A tryptophan on a surface loop, offering a broad aromatic ring, is the landmark of this site on an FAD-dependent monooxygenase from an unclassified Streptomyces. Its partner here is a helical minibinder of 74 residues. All structures and binding outcomes below are model predictions, and experiments might show something different.

The target, possibly one domain of the enzyme: MSQLGSREDRVVRPDRPDRLDTDVVVVGAGPVGLMLAGELRLGGAEVTVLDRGEAPASRPRPRSSDLHTRTMEILDGRGLLGPLGSPPREMRGHFGRWAASSGADVRRRFELRGLTVTEEHVEAEAVGPAGPVRVRGRYLVGCDGGHSTVRRLTGARFPGRVLFAGDAADRRAPAGGRALDLGLQDAVNLGWKLAAAVRGWAPPGLLDSYDTERREAGRRVLATIRTQPHLLPGGPGGPGTDPPGPGTDPPRTLLGARIPHARLVTPWGPVMTTTAMLRPGRGLLLDLVGNPALRRAAHPWADRVAFVTARPEPGAPPGPLHGTGAVLVRPDGHIVWTAPAGTGAGLPRAMLRWFGAGQPSRPPSGIGD

The starting binder: MLEHIEKTFKLVEQAEKAKSMKEMNAILDEQQKLIDDFKAEFDIGEPDARELLDKMLDALDLIRHIGDIKFPLQ

In silico complex, binder last:
Amino acid sequence: MSQLGSREDRVVRPDRPDRLDTDVVVVGAGPVGLMLAGELRLGGAEVTVLDRGEAPASRPRPRSSDLHTRTMEILDGRGLLGPLGSPPREMRGHFGRWAASSGADVRRRFELRGLTVTEEHVEAEAVGPAGPVRVRGRYLVGCDGGHSTVRRLTGARFPGRVLFAGDAADRRAPAGGRALDLGLQDAVNLGWKLAAAVRGWAPPGLLDSYDTERREAGRRVLATIRTQPHLLPGGPGGPGTDPPGPGTDPPRTLLGARIPHARLVTPWGPVMTTTAMLRPGRGLLLDLVGNPALRRAAHPWADRVAFVTARPEPGAPPGPLHGTGAVLVRPDGHIVWTAPAGTGAGLPRAMLRWFGAGQPSRPPSGIGD
Amino acid sequence: MLEHIEKTFKLVEQAEKAKSMKEMNAILDEQQKLIDDFKAEFDIGEPDARELLDKMLDALDLIRHIGDIKFPLQ
Repeated sequence: MSQLGSREDRVVRPDRPDRLDTDVVVVGAGPVGLMLAGELRLGGAEVTVLDRGEAPASRPRPRSSDLHTRTMEILDGRGLLGPLGSPPREMRGHFGRWAASSGADVRRRFELRGLTVTEEHVEAEAVGPAGPVRVRGRYLVGCDGGHSTVRRLTGARFPGRVLFAGDAADRRAPAGGRALDLGLQDAVNLGWKLAAAVRGWAPPGLLDSYDTERREAGRRVLATIRTQPHLLPGGPGGPGTDPPGPGTDPPRTLLGARIPHARLVTPWGPVMTTTAMLRPGRGLLLDLVGNPALRRAAHPWADRVAFVTARPEPGAPPGPLHGTGAVLVRPDGHIVWTAPAGTGAGLPRAMLRWFGAGQPSRPPSGIGD
Repeated sequence: MLEHIEKTFKLVEQAEKAKSMKEMNAILDEQQKLIDDFKAEFDIGEPDARELLDKMLDALDLIRHIGDIKFPLQ
């Protein structure tokens, strides 16, 4: 047993009461940071949110007409819209309640003062109401605005341990009030990928795809503003979702798009929307024709991909999923695989790419699955 | 076989009406027991029995998903 005054430093006491452990530290409790915290909790990651004060951002809340339809659909899928289908007027409070009820540890009046980044973890040094505290996570995400303290404190070593979302990501946000919309989409894209990394099932490249996809999304929005400036005066939620250009009317494909909203009937009676099916924050394999082989093929991923058999309501006109046999959907709602009726071709490869290695079957044992 | 189908429909209906995750877990346990009883009673190598088993497993997945939608993070 060592005592004070050994030749190096003293033996560090095993119980350091000023240290908190978590999986992910989120810095900033604006709408983006709180959305990310809730997404991380849906993915099963422990999360601690640090926010330096209770003073709200001096900007008013965005109205529902200020958000892209895709973002409104994402919020609807998480149950975050108000009764009339618009964002609540107090978005920070509402998202904060949702994140906390989801199990996120939201700490207000905690000011970030330093970061220590290693190969294995990130340690945030903060000052709270009762004095200094250290918060250790496996990752840290800066959601602390355009004058990001996280960005100022981050060195060059181990850059994969510190990520950024919203204005803190510094992605040349376009004019016209799209910054919050892009930031909320950052949170939904990142949350499940980072939770997968924390939980140990993320396939190679999954977390890297966050930066790639979100830089491309920002670039597309900027290009739309530069090529279609006349569409911006149409107001929030107006036209401008389809930029003009050569061949401006190609058919939309499902692959790569967010799953369209649709009402579907399960074989056992319940009616569900595609939006509701995504609410748990898991992947979704939607079987539109009733192919039992798909459920069996997907079973190794049942811990992270829900399987649902459902069809359009009888007698309804053809909807956006007409003619499709099945779709595989990421937790953020993007379709990453489709198939015609009667086939599952390519499903295992798509599962491996987006959901990692499946859980092994039980050893061959007999009649069961 | 008809009895298993009828009981499965009732359990799905109960899942839609459930008011708590405790009720959902009880419904899930009952559907799992119904599946286990079916496997013990019938030869699931037979095509008709296999088709019904697949439908009952689909119902179990549906009940679980309903619970996850209604009571997230529970």

Each trial is compared with the parent sequence, the best design up to that point.

Trial 1 makes F9R+D58G. Binder Phe9, in helix 1, rests against target Trp268, while Asp58, in helix 3, only grazes target Trp268, Arg295, Phe307 and Thr309. By the model, the variant is far less likely to bind. It has no reliable placement on the target. Losing an aromatic partner for the tryptophan could be responsible, as could glycine loosening the helix.

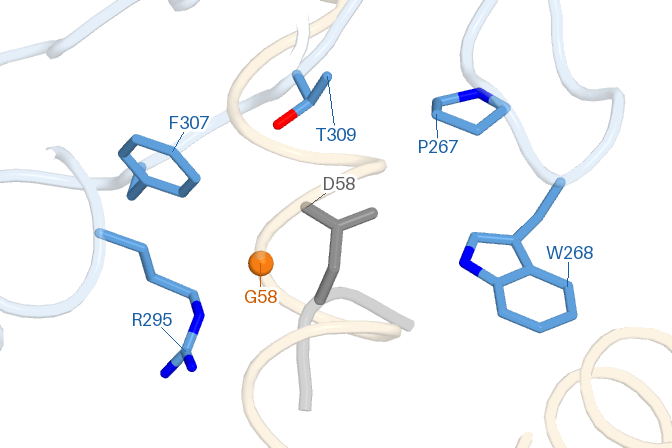
D58G is shown with the old side chain in gray, the new residue in orange, and target residues including Trp268, Arg295 and Thr309 in blue. Here and below, any dashes link polar atoms that lie close in one sampled model; only those that persist from model to model count as bonds in the text.

Trial 2 makes K55D+D68W. Binder Lys55 has a backbone hydrogen bond with target Trp268, and Asp68 lies against target Pro280 while forming a salt bridge with Arg282. Predicted binding becomes much less likely, and no dependable complex emerges. Tryptophan cannot keep that salt bridge, though the charge reversal at position 55 may also contribute.

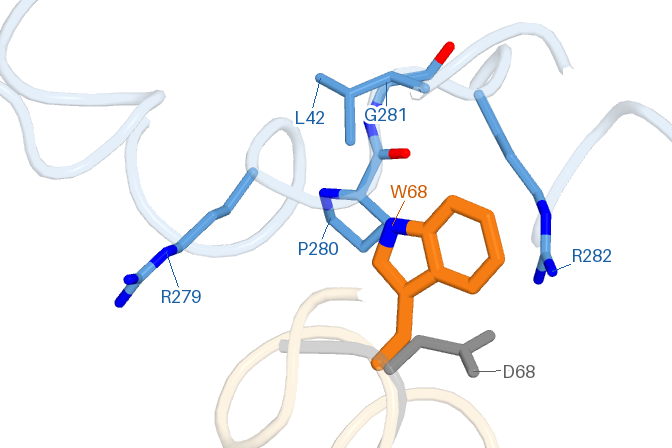
D68W is drawn with target Arg279, Pro280 and Arg282.

Trial 3 makes L73F alone. Leu73, in the binder's terminal loop, nestles against target Arg41, Leu42 and Ser102. The model finds this variant far less likely to bind and cannot place it with confidence. Both side chains are hydrophobic, so the ring's size or shape is the probable difficulty.

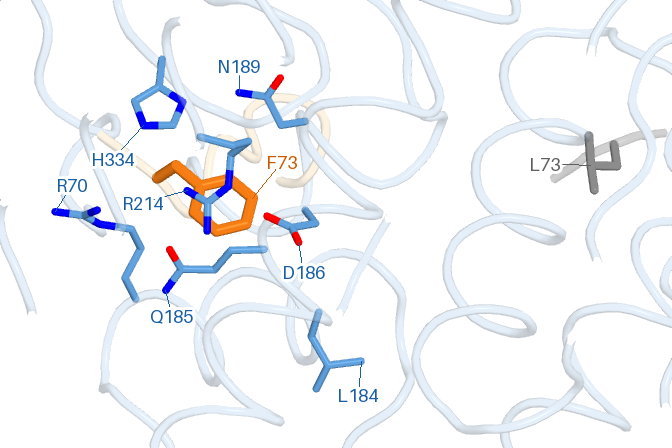
L73F appears with target residues including Arg70, Leu184 and Arg214.

Trial 4 makes I5R+R50K. Ile5, in binder helix 1, brushes target Trp268, and Arg50, in helix 3, sits near the likewise positive target Arg296. The pair is far more likely to bind, according to the model, and becomes the parent sequence. Arg5 now leans on the tryptophan, Lys50 still faces a like charge, and binder Ile44 loses its contact with target Ile367. The added packing may help, or the smaller lysine may be easier to accommodate beside Arg296; the trial cannot separate them.

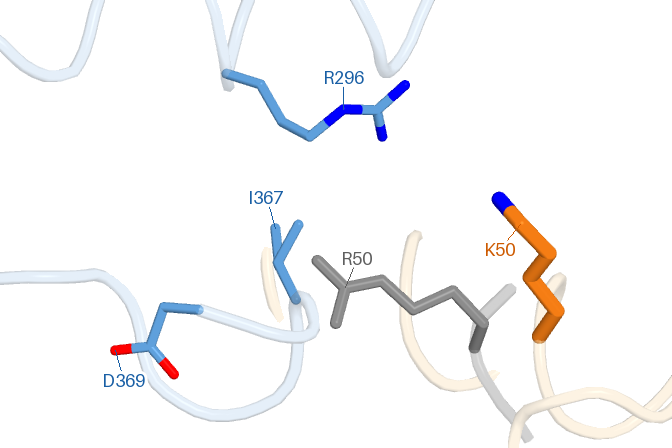
R50K is shown with target Arg296, Ile367 and Asp369.

Trial 5 makes K39T+H65L+D68F. Binder Lys39, in helix 2, has no lasting target contact. His65, in helix 3, hydrogen-bonds to the backbone of target Met277 and touches that residue, Pro280, Ala306 and Val308. Binder Asp68 pairs with target Arg282. The computed likelihood of binding falls sharply, leaving no trustworthy arrangement to inspect. Replacing polar partners with hydrophobic groups is a plausible cause, but no single mutation can be blamed.

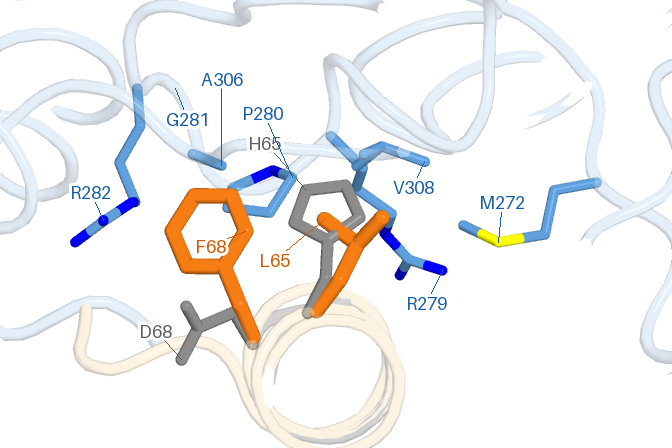
H65L+D68F is drawn with target Pro280, Arg282, Ala306 and Val308.

Trial 6 makes K55W+D58G. In this parent sequence, Lys55 both packs against target Trp268 and keeps its backbone hydrogen bond, while Asp58 forms a salt bridge with target Arg295. The variant is much less likely to bind in the model. The binder settles elsewhere, with Trp55 against target Pro203, Pro204, Leu352 and Gly356 and hydrogen-bonded to the Leu352 backbone; Gly58 skims target Ala357. These contacts apparently fail to compensate for leaving the original arrangement.

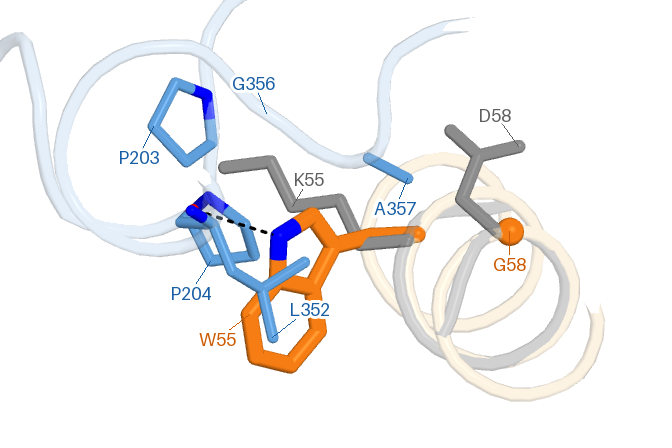
K55W+D58G appears with target Pro203, Pro204, Leu352 and Ala357.

Trial 7 applies L73F to the current parent sequence, where Leu73 still meets target Arg41, Leu42 and Ser102. Binding is again predicted to be far less likely, with no convincing placement. The same result in two backgrounds suggests that this patch suits leucine's branched shape better than a rigid ring.

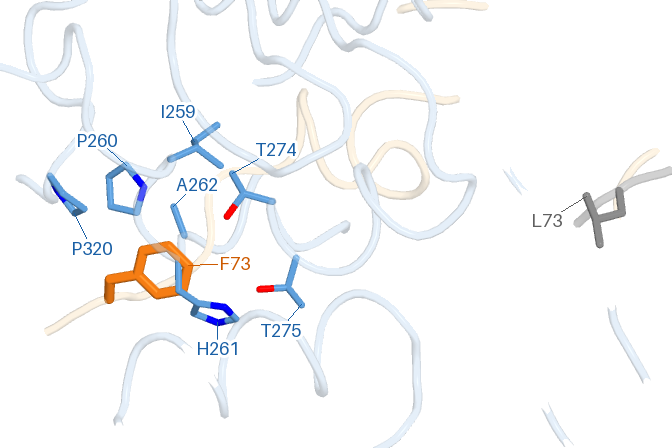
L73F is shown with target residues including Ile259, His261 and Thr274.

Trial 8 makes R5I+K55F+H65V. Binder Arg5 and Lys55 both lie against target Trp268, and His65 spans target Met277, Pro280, Ala306 and Val308. The model rates the combination more likely to bind, so it becomes the parent sequence. The restored Ile5 hardly reaches the tryptophan, Phe55 keeps the lysine's contacts, and Val65 packs only against Val308, without the hydrogen bond to Met277. This sparser set of contacts does not explain the gain.

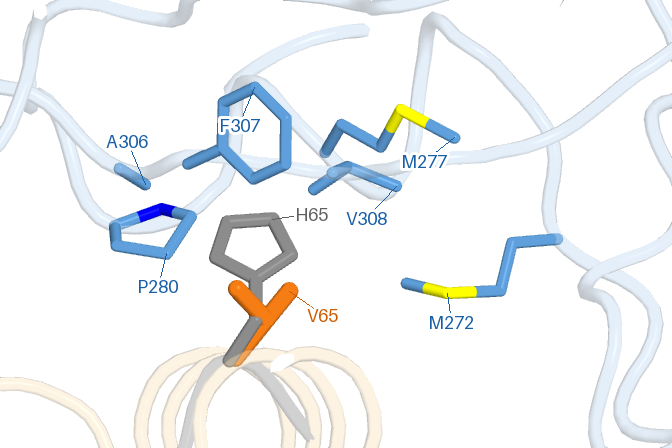
H65V is drawn with target Met277, Pro280, Ala306 and Val308.

Trial 9 makes M56W+D58L in helix 3. Binder Met56 has only a glancing contact with target Trp268, whereas Asp58 pairs with target Arg295. This design is far less likely to bind, by the model, and its position is uncertain. Leucine cannot supply the charge that complements the arginine, and the bulky new tryptophan may add crowding.

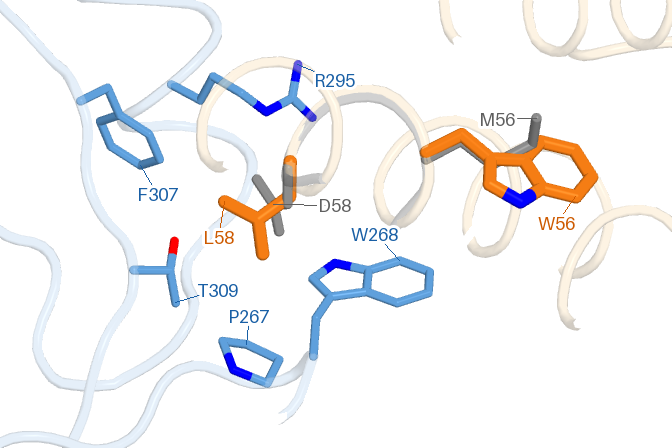
M56W+D58L appears with target Trp268, Arg295 and Phe307.

Trial 10 makes D58E+D61A. Binder Asp58 holds its salt bridge to target Arg295, and Asp61, a helical turn along, lightly touches target Arg295 and Phe307. Modelled binding becomes much less likely, with no credible complex. Glutamate preserves the charge, so its extra length may be awkward, or the loss of the neighboring acid may be what matters.

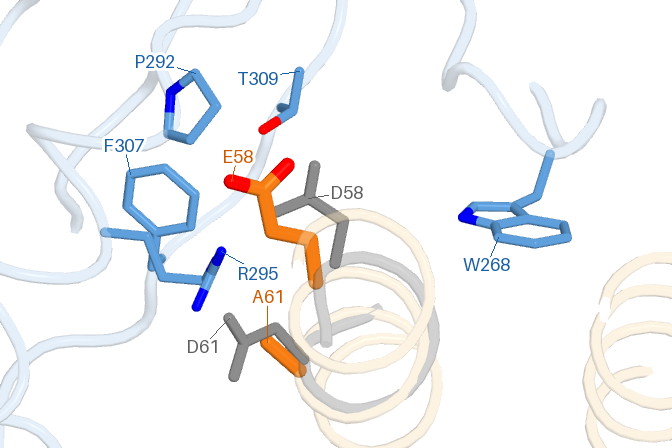
D58E+D61A is shown with target Arg295, Phe307 and Thr309.

Trial 11 makes F55K alone. Binder Phe55 rests on target Trp268 and shares a backbone hydrogen bond with it. With lysine back, the design is more likely to bind in the model and takes over as the parent sequence. Lys55 keeps both interactions, and binder Asp58 gains a hydrogen bond to target Thr309. Lysine's hydrocarbon stem probably supplies enough packing, while its charged tip may suit the nearby binder acids and solvent.

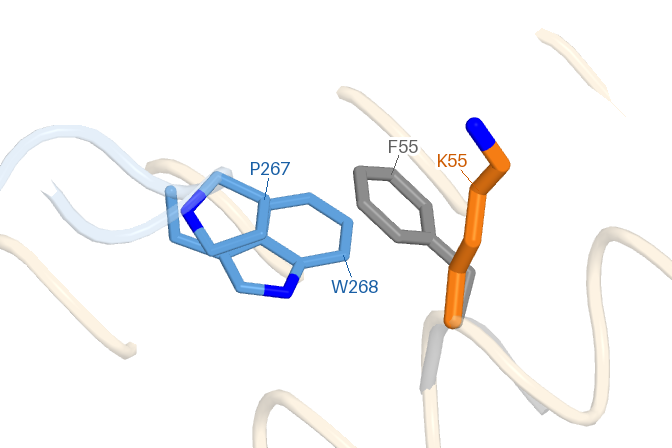
F55K is drawn with target Pro267 and Trp268.

Trial 12 makes D61Y+L62N. Binder Asp61 now forms a salt bridge with target Arg295, and Leu62 covers target Thr266, Trp268 and Pro270. The model judges the variant less likely to bind. Tyr61 lies against target Arg295 and Phe307 and hydrogen-bonds to His299, while binder Val65 and Ile66 pick up target Met272. However, Asn62 touches only Thr266, and the bond from Asp58 to Thr309 disappears. The lost charge pairing and hydrophobic cover seem to outweigh the additions.

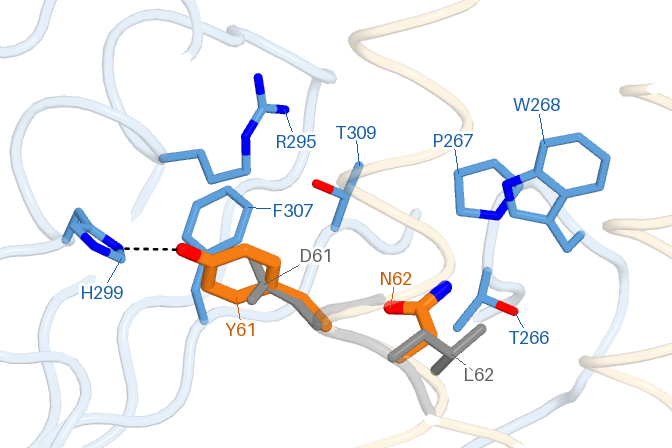
D61Y+L62N appears with target Thr266, Trp268, Arg295 and His299.

Trial 13 makes A59L+V65R+L73F. Binder Ala59 sits against target Trp268, Val65 against target Val308, and Leu73 against target Arg41, Leu42 and Ser102. The predicted chance of binding drops steeply, and no reliable complex results. L73F could suffice, given its earlier results alone, although larger side chains at positions 59 and 65 may also crowd the interface.

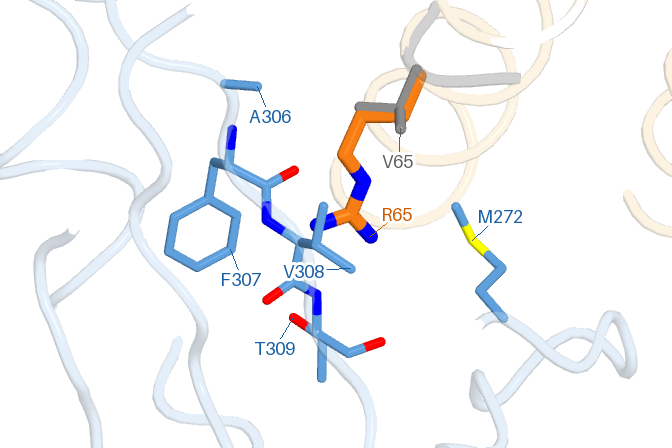
V65R is shown with target Met272, Ala306 and Val308.

The best design overall comes from trial 11: MLEHIEKTFKLVEQAEKAKSMKEMNAILDEQQKLIDDFKAEFDIGEPDAKELLDKMLDALDLIRVIGDIKFPLQ

It differs from the start by R50K+H65V, since positions 5 and 55 return to their original residues. By the model it is far more likely to bind than the start, and its interface is predicted with confidence. Neither mutation is tested alone, so the gain belongs to the pair.

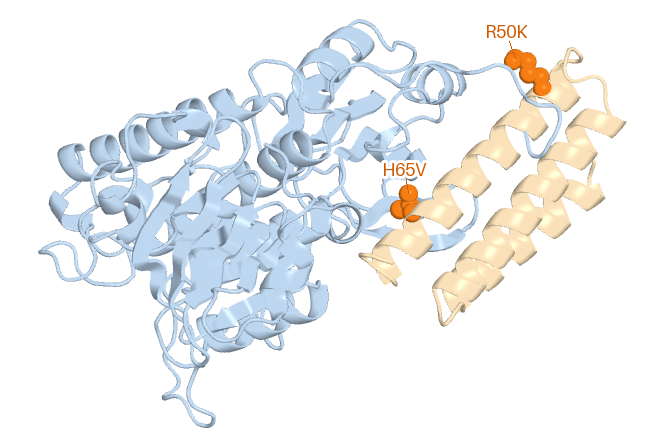
The whole final complex shows the target in pale blue and the binder in pale orange, with the R50K+H65V side chains as orange spheres.

The predictions favor a binder that surrounds target Trp268 with mostly nonpolar surface: Thr8, Phe9 and Val12 from helix 1, and Lys55, a small Ala59 and Leu62 from helix 3. At position 55, lysine is preferred to phenylalanine. They also favor aspartates facing the target's arginines, with binder Asp54 at Arg296, Asp58 and Asp61 at Arg295, and Asp68 at Arg282. Aliphatic side chains complete the interface: binder Val65 on target Val308, Ile69 on Ala276 and Pro280, and Leu73 on the patch around Leu42. Lys50 is favored in company with Val65.

The clearest thing to avoid is phenylalanine at position 73. Every variant replacing binder Asp58, Asp61 or Asp68, or making Phe9 or Leu62 polar, is also predicted less likely to bind, although each of those mutations comes with others.